Tuning a minibinder against 5-formyltetrahydrofolate cyclo-ligase

The target is 5-formyltetrahydrofolate cyclo-ligase from Pirellulaceae.

Target sequence: MGRAGRTLPGSVRTGCIGRIVDKNQLRRLARQARQSQQERDRLSEAICARLHDLEAFRQARRVLWYVGARDEVATRAAITSSLTADQSVAVPYCVGDDLRLFDLQSTDELVRGAFGIEEPAEQLRVDSDRNVTPEQVDFVIVPGLAFDLAGGRLGYGRGYYDRTLERLREGTLRVALAFECQIFDRVPMEPHDIRMDLILTERQAIDCR

Starting minibinder: MKEELYKELVELLEKVYEELFPSLTPEEKEKVLEFIDEFRWSTWGGFTTDEIEEMLDYLREVERKR

Co-folded model of the target and the binder:
């Protein structure tokens, strides 16, 4: 056939059948794509450089960062840059059904647990001056397995980020960091699922507003 | 206790992923990765005891086959 039937996301001719992709099927596809990807560190650096080019990011006073684990976008170097630039940095940790946000003052305060997941050291969490509420954040960097061009996001399944994102002030930007391989034609969205304002990849900035 | 079961689950899942993963079937690999994703933003309070026990049973069977 030699057919060049492949098109850019969002303009796929075969997508006209309106197929609804099951969330579990999409999670499987997204995992496979991300695991097959090469040069994660180099691509992560490009993504974070694109983030630093955003005026809204440079003007943000308190940024909620996630600390990238395993095959996620690697964020640790960019977090260090935020700290040296005198931005206030928040990072999450899990308690019960929710994320709590911790005012991070040094990456040395992070402790590595299972699967390379880093969280603030437990003994530091008792200091109420380190607590950050979602309402205090003016820029949120959001992880996920899959995204679409309308800002749809498929997370890891337990709703922790969606519940946190519901509490943001009006005007706080929700910005996903993603590899191109995590961009899909359509992410199934439920009423509680929160959309992204922007998605940054190694190749583009997608404005989903 | 649920917390102790959760700790056992995390330790077993880590062992399976770090030590046995290359020998797993494609189906087993997919299931293990699915389990790891459930821990990305979660604590033991985010799981029921039944969920923890089901994952443990699966992983124990995977380990037993090796």
């Amino acid at each position: 056939m030699g057919r060049a039937g492949r098109t850019l996301p969002g303009s796929v001719r075969t997508g006209c059948i309106g197929r609804i992709v099951d969330k579990n099927q999409l999670r499987r596809l997204a995992r496979q794509a991300r695991q097959s990807q090469q040069e994660r560190d180099r691509l992560s650096e490009a993504i974070c450089a694109r983030l630093h080019d955003l005026e809204a990011f440079r003007q943000a006073r308190r940024v909620l960062w996630y600390v990238g684990a395993r095959d996620e976008v690697a964020t640790r170097a960019a977090i260090t840059s935020s700290l040296t630039a005198d931005q206030s940095v928040a990072v999450p940790y899990c308690v019960g059904d929710d994320l709590r946000l911790f005012d991070l003052q040094s990456t040395d305060e992070l402790v590595r647990g299972a699967f390379g997941i880093e969280e603030p050291a437990e003994q530091l969490r008792v200091d109420s001056d380190r607590n950050v509420t979602p309402e205090q954040v003016d820029f949120v960097i959001v992880p996920g397995l899959a995204f679409d061009l309308a800002g749809g996001r498929l997370g890891y399944g337990r709703g922790y980020y969606d519940r946190t994102l519901e509490r943001l002030r009006e005007g706080t930007l929700r910005v996903a960091l993603a590899f191109e391989c995590q961009i899909f034609d359509r992410v199934p969205m439920e009423p509680h699922d929160i959309r992204m304002d922007l998605i940054l990849t190694e190749r583009q900035a997608i404005d989903c507003r | 206790m649920k917390e102790e079961l959760y700790k056992e689950l995390v330790e077993l899942l880590e062992k399976v992923y770090e030590e046995l993963f290359p020998s797993l079937t494609p189906e087993e690999k997919e299931k293990v990765l699915e389990f790891i994703d459930e821990f990305r933003w979660s604590t033991w309070g985010g799981f029921t005891t039944d969920e923890i026990e089901e994952m443990l049973d699966y992983l124990r069977e995977v380990e037993r086959k090796r």

All structures and effects on binding here are computational judgments of a predicted interface, not measurements.

1. What does p.Leu33Tyr/p.Glu34Lys/p.Asp37Lys do in the binder's second helix? Result: The variant ranks far worse than the starting design and cannot be placed reliably. Leu33 and Glu34 only graze the target, but Asp37 forms a salt bridge with target Arg31. Lysines beside that arginine may be repelled.

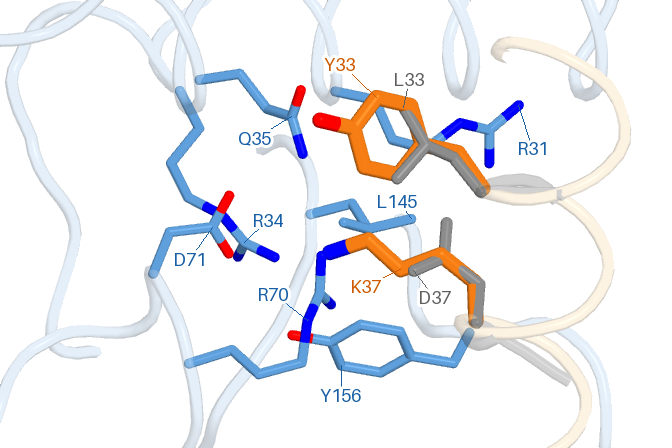
Substitutions p.Asp37Lys/p.Leu33Tyr overlaid on the earlier pose near target Arg31, Arg70 and Tyr156, with old side chains gray, new ones orange and target residues blue. Each close-up shows one of several predicted models, with close polar atoms joined by dashes; the text follows the consensus of the predictions, so the two can differ.

2. How does p.Glu14Trp/p.Arg40Tyr fare in the first and second helices? Result: Predicted binding is greatly reduced, with no dependable pose. In the starting design, Glu14 rests against target Ala114 and Phe115, while Arg40 pairs with target Glu72 and hydrogen-bonds to the Val67 backbone. Tyrosine lacks the charge for that pairing, though the bulky tryptophan could also contribute.

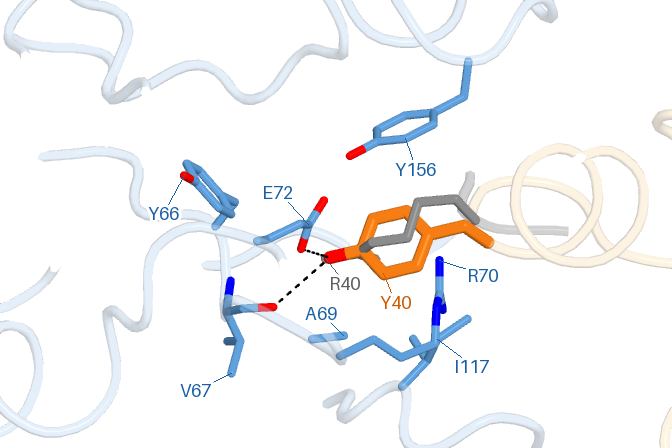
Substitution p.Arg40Tyr near target Val67, Glu72 and Tyr156.

3. What about p.Val10Ala/p.Glu30Val/p.Glu38Tyr, in the same helices? Result: The calculation strongly disfavors it. Val30 touches target Arg28 and Gln32, but the salt bridges from Glu30 to target Arg28 and from Glu38 to target Arg158 disappear, a plausible cause. Ala10 remains peripheral, and binder Glu14 loses target Ala114.

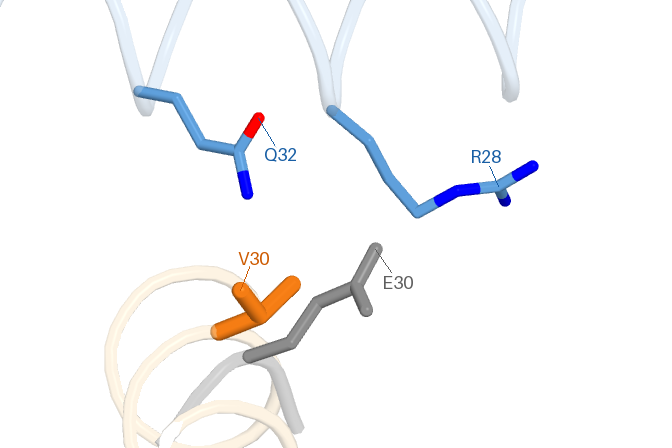
Substitution p.Glu30Val beside target Arg28 and Gln32.

4. What follows from p.Glu30Tyr/p.Leu33Ala/p.Glu51Val, in the second and third helices? Result: It ranks far worse, and its placement is uncertain. Leu33 has little contact to lose, but Glu30 and Glu51 pair with target Arg28 and Arg158, respectively. Removing both acids probably costs electrostatic attraction.

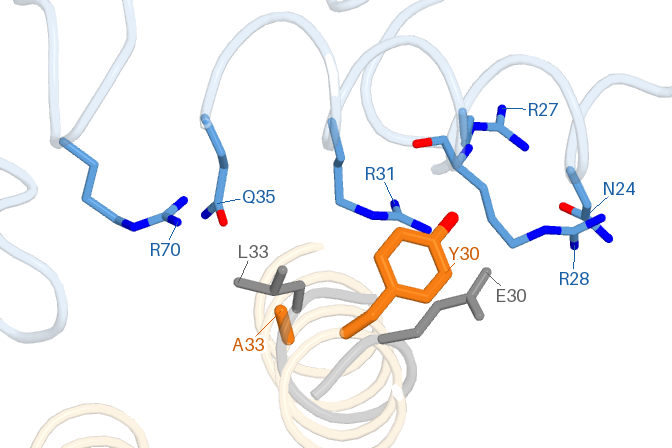
Substitutions p.Glu30Tyr/p.Leu33Ala overlaid on the earlier pose near target Arg28 and Arg31.

5. How does p.Glu14Asp/p.Thr43Gly affect the first helix and the loop after the second? Result: The modelled interaction gets stronger, and this variant replaces the start as the current lead. Asp14 keeps glutamate's contacts and adds a hydrogen bond to the target's Phe115 backbone. Gly43 gives up threonine's snug contact with target Cys94, but binder Trp44 and Gly45 gain backbone hydrogen bonds with target Gly96, perhaps because glycine lets the loop settle. Binder Asp37, Arg40 and Trp41 lose some packing. Either substitution could drive the gain.

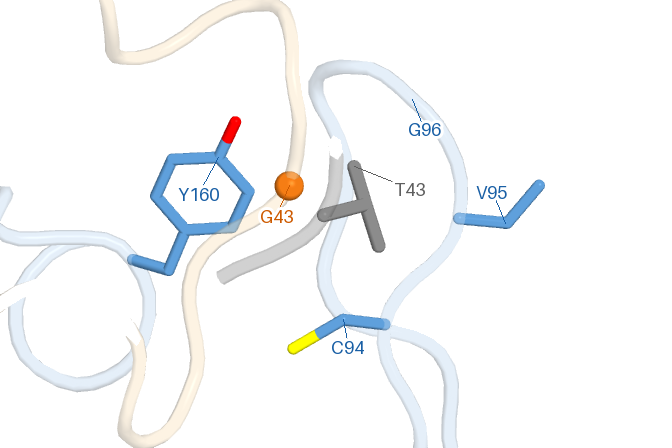
Substitution p.Thr43Gly near target Cys94, Gly96 and Tyr160.

6. What happens with p.Asp37Asn/p.Glu38Phe/p.Phe47Ser, in the second helix and loop? Result: It is expected to hurt badly, and no reliable pose emerges. In the current lead, Asp37 pairs with target Arg31 and Arg70, while Glu38 and Phe47 engage target Arg158 through charge and packing. Giving up all of this together may be too much.

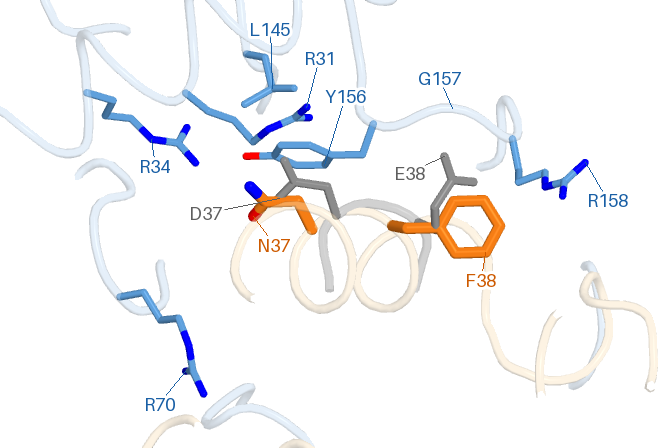
Substitutions p.Asp37Asn/p.Glu38Phe near target Arg31, Arg70 and Arg158.

7. Where does p.Tyr17Gln/p.Glu38Asp, in the first and second helices, land? Result: It ranks worse than the current lead. Asp38 keeps the salt bridge to target Arg158, and binder Ser42 gains contact with target Tyr160. However, Gln17 only brushes target Arg70, where tyrosine lies against it, which may explain the decline.

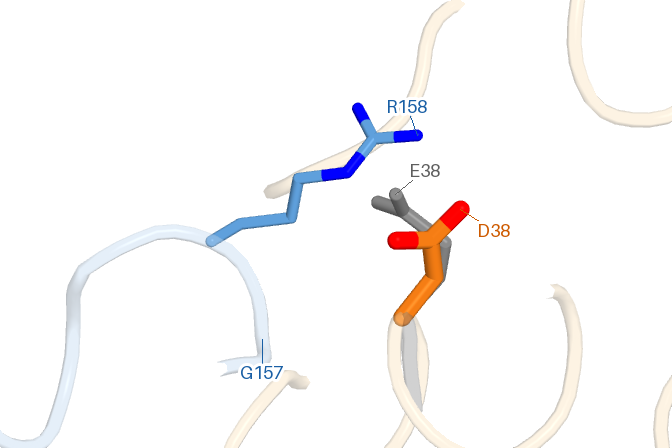
Substitution p.Glu38Asp beside target Gly157 and Arg158.

8. How does the hydrophobic set p.Leu13Phe/p.Tyr17Phe/p.Glu34Ile do in those helices? Result: The modelled interaction gets much weaker. Phe13 meets target Phe115 as leucine does, and position 34 stays marginal. But Phe17 loses target Arg70, and binder Asp14 loses its hold on target Ala114 and Phe115. The larger ring at position 13 may displace its neighbor.

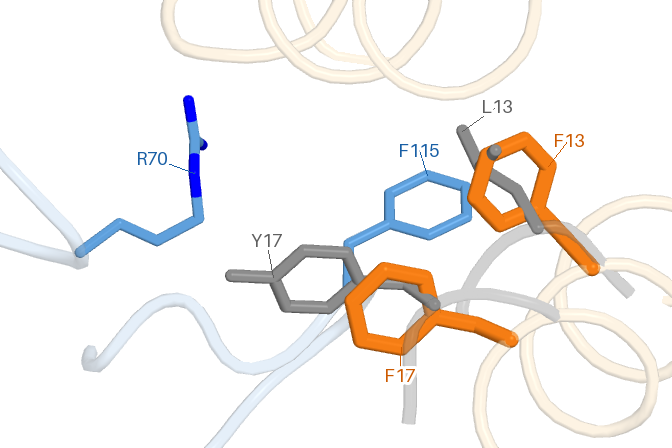
Substitutions p.Tyr17Phe/p.Leu13Phe near target Arg70 and Phe115.

9. What does p.Glu38Gln/p.Ser42Ala do where the second helix meets the loop? Result: Predicted binding is essentially unchanged, so the current lead stays. Gln38 replaces the salt bridge to target Arg158 with a hydrogen bond, and Ala42 touches that arginine as serine does. A neutral polar partner seems adequate here.

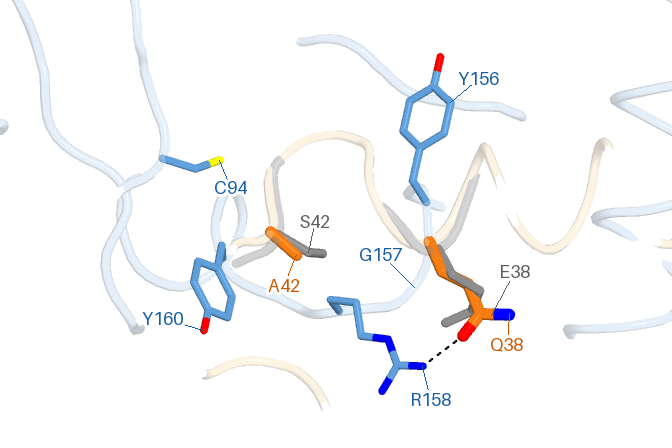
Substitutions p.Ser42Ala/p.Glu38Gln near target Arg158 and Tyr160.

10. And p.Tyr17Asp/p.Asp37Glu/p.Ser42Ala, spanning the first two helices and the loop? Result: The calculation favors it, making it the current lead. Asp17 forms a salt bridge with target Arg70 in place of tyrosine's packing. The longer Glu37 gives up Arg70, keeps target Arg31 and Tyr156, and reaches target Leu145. Ala42 adds contact with target Tyr160. Separate acids for these arginines may help, though no substitution is tested alone.

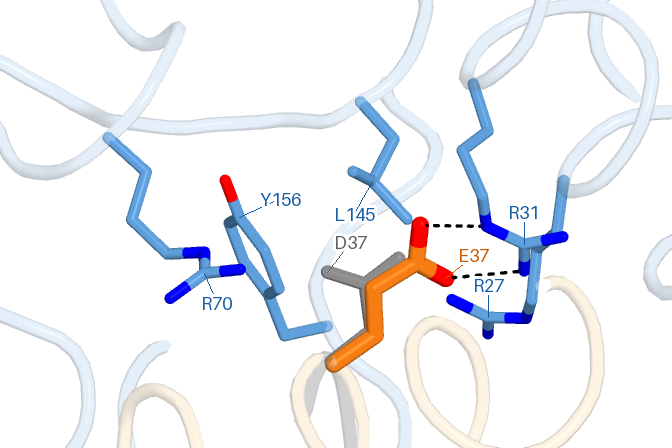
Substitution p.Asp37Glu among target Arg31, Arg70, Leu145 and Tyr156.

11. What is the effect of p.Leu33Ile/p.Arg40Ile in the second helix? Result: Predicted binding falls sharply. Position 33 still touches target Arg31. Ile40 retains packing with target Ile117 and Tyr156 but loses the bonds to Glu72 and the Val67 backbone, suggesting that arginine's polar tip matters. Binder Trp41 gains a hydrogen bond to target Glu72, while binder Asp14 loses packing with target Phe115.

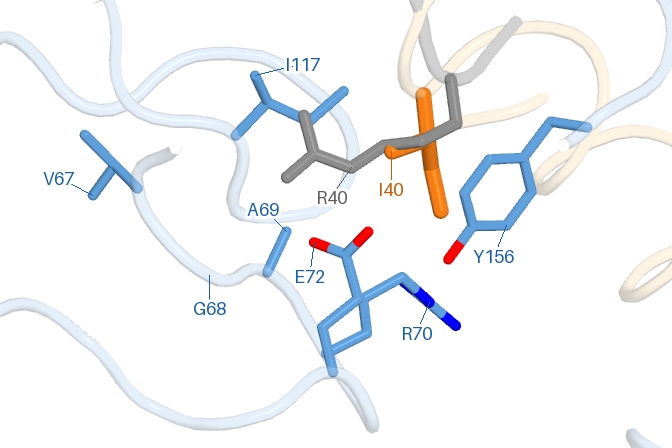
Substitution p.Arg40Ile near target Val67, Glu72, Ile117 and Tyr156.

12. How does the loop respond to p.Gly43Val/p.Trp44Phe/p.Gly46Tyr? Result: The variant ranks far worse, without a trustworthy pose. In the current lead, Trp44 lies against target Gly96, both glycines hydrogen-bond through their backbones to target Tyr160, and Gly46 also bonds to target Arg158. Side chains in place of the glycines may crowd this close approach.

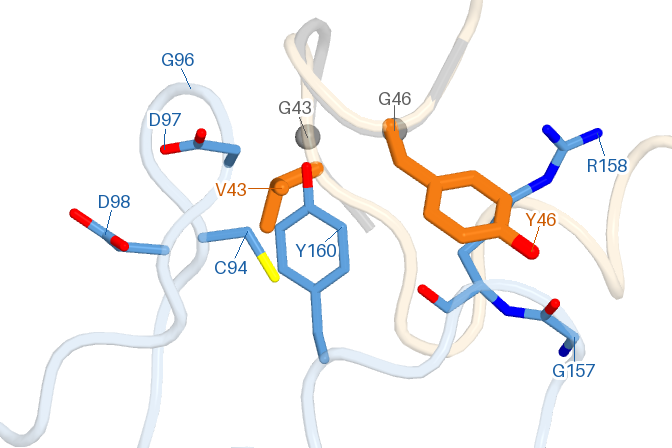
Substitutions p.Gly46Tyr/p.Gly43Val overlaid on the earlier pose near target Gly96, Arg158 and Tyr160.

13. What comes of p.Leu13Met/p.Arg40Met/p.Gly45Asn, across the first two helices and the loop? Result: It is heavily disfavored by the calculation, and its position is unresolved. Methionine cannot reproduce Arg40's salt bridge with target Glu72. Changing Leu13 and Gly45 may also disturb their contacts with target Phe115 and Gly96, respectively.

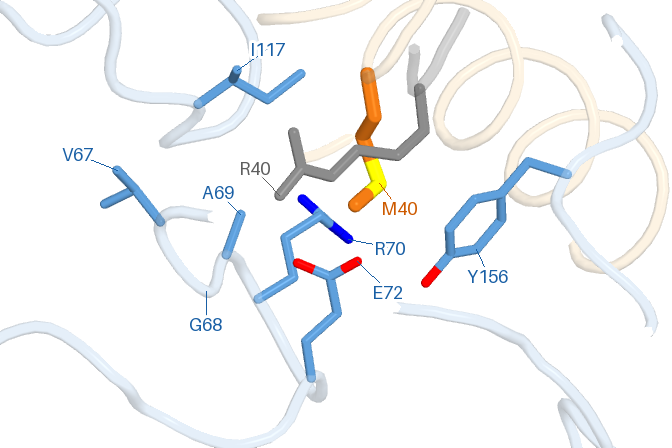
Substitution p.Arg40Met near target Val67, Glu72 and Tyr156.

14. How does p.Leu13Gln/p.Asp17Glu play out in the first helix? Result: Predicted binding is much reduced, with no convincing pose. Glu17 retains the charge that pairs Asp17 with target Arg70, so suspicion falls on polar glutamine replacing leucine against target Phe115. The acid's extra length could matter too.

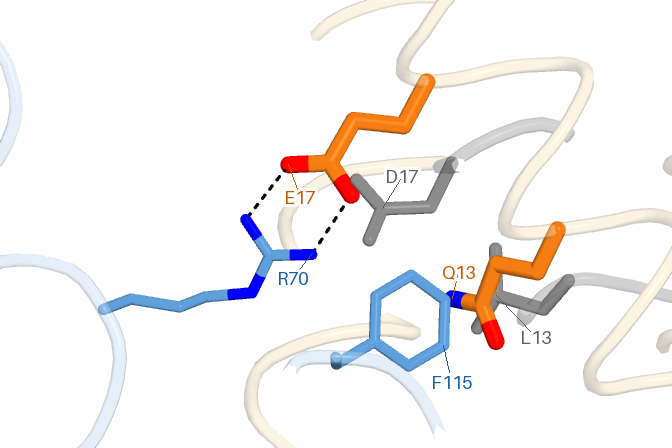
Substitutions p.Asp17Glu/p.Leu13Gln near target Arg70 and Phe115.

15. What about p.Glu37Thr/p.Phe39Ile/p.Asp57Glu, in the second and third helices? Result: Predicted binding is improved, and this becomes the current lead. Thr37 still rests against target Arg31 and Tyr156 but loses the salt bridge and the Leu145 contact. Ile39 only skims target Phe115, where phenylalanine sits closely, and position 57 has no lasting target contact either way. These contacts do not explain the gain.

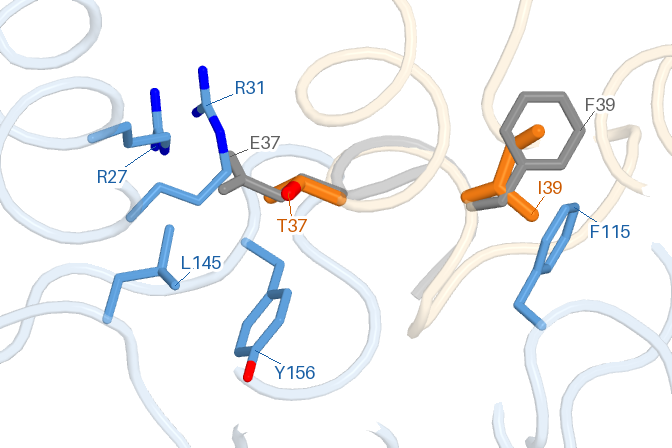
Substitutions p.Glu37Thr/p.Phe39Ile near target Arg31, Phe115 and Tyr156.

That last variant is the best overall, ranking far above the start with a confidently predicted interface. Relative to the start, it carries p.Glu14Asp/p.Tyr17Asp/p.Asp37Thr/p.Phe39Ile/p.Ser42Ala/p.Thr43Gly/p.Asp57Glu.

Final sequence: MKEELYKELVELLDKVDEELFPSLTPEEKEKVLEFITEIRWAGWGGFTTDEIEEMLEYLREVERKR

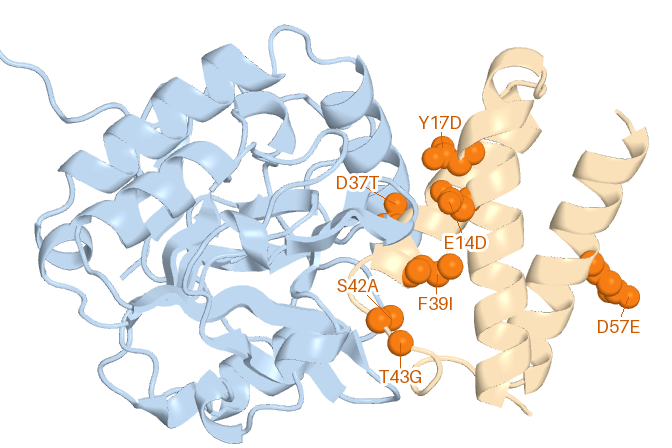
The final complex, with the target pale blue, the binder pale orange and side chains that differ from the start as orange spheres.

So what does this target want? Substitutions always come in groups, so single-position preferences are inferences. The predictions favor binder Arg40 reaching target Glu72 and the Val67 backbone. Beside it, binder Trp41, never varied, nestles among target Tyr66, Pro92, Pro143, Tyr156 and Tyr161. They also favor glycines at binder positions 43, 45 and 46, whose backbones bond to target Gly96, Arg158 and Tyr160.

Against target Phe115, the favored binder residues are hydrophobic Leu13 and Ile36, plus hydrogen-bonding Asp14. The target's arginines suit acidic partners: Asp17 for Arg70, Glu30 for Arg28 or Arg31, and Glu38 and Glu51 for Arg158, with binder Phe47 alongside. Charge appears optional at binder position 37, which accepts threonine, and at 38, which accepts glutamine.

The predictions argue against replacing binder Arg40 or Leu13, enlarging the loop glycines, putting lysines near target Arg31, or swapping the binder's arginine-facing acids for large hydrophobic side chains.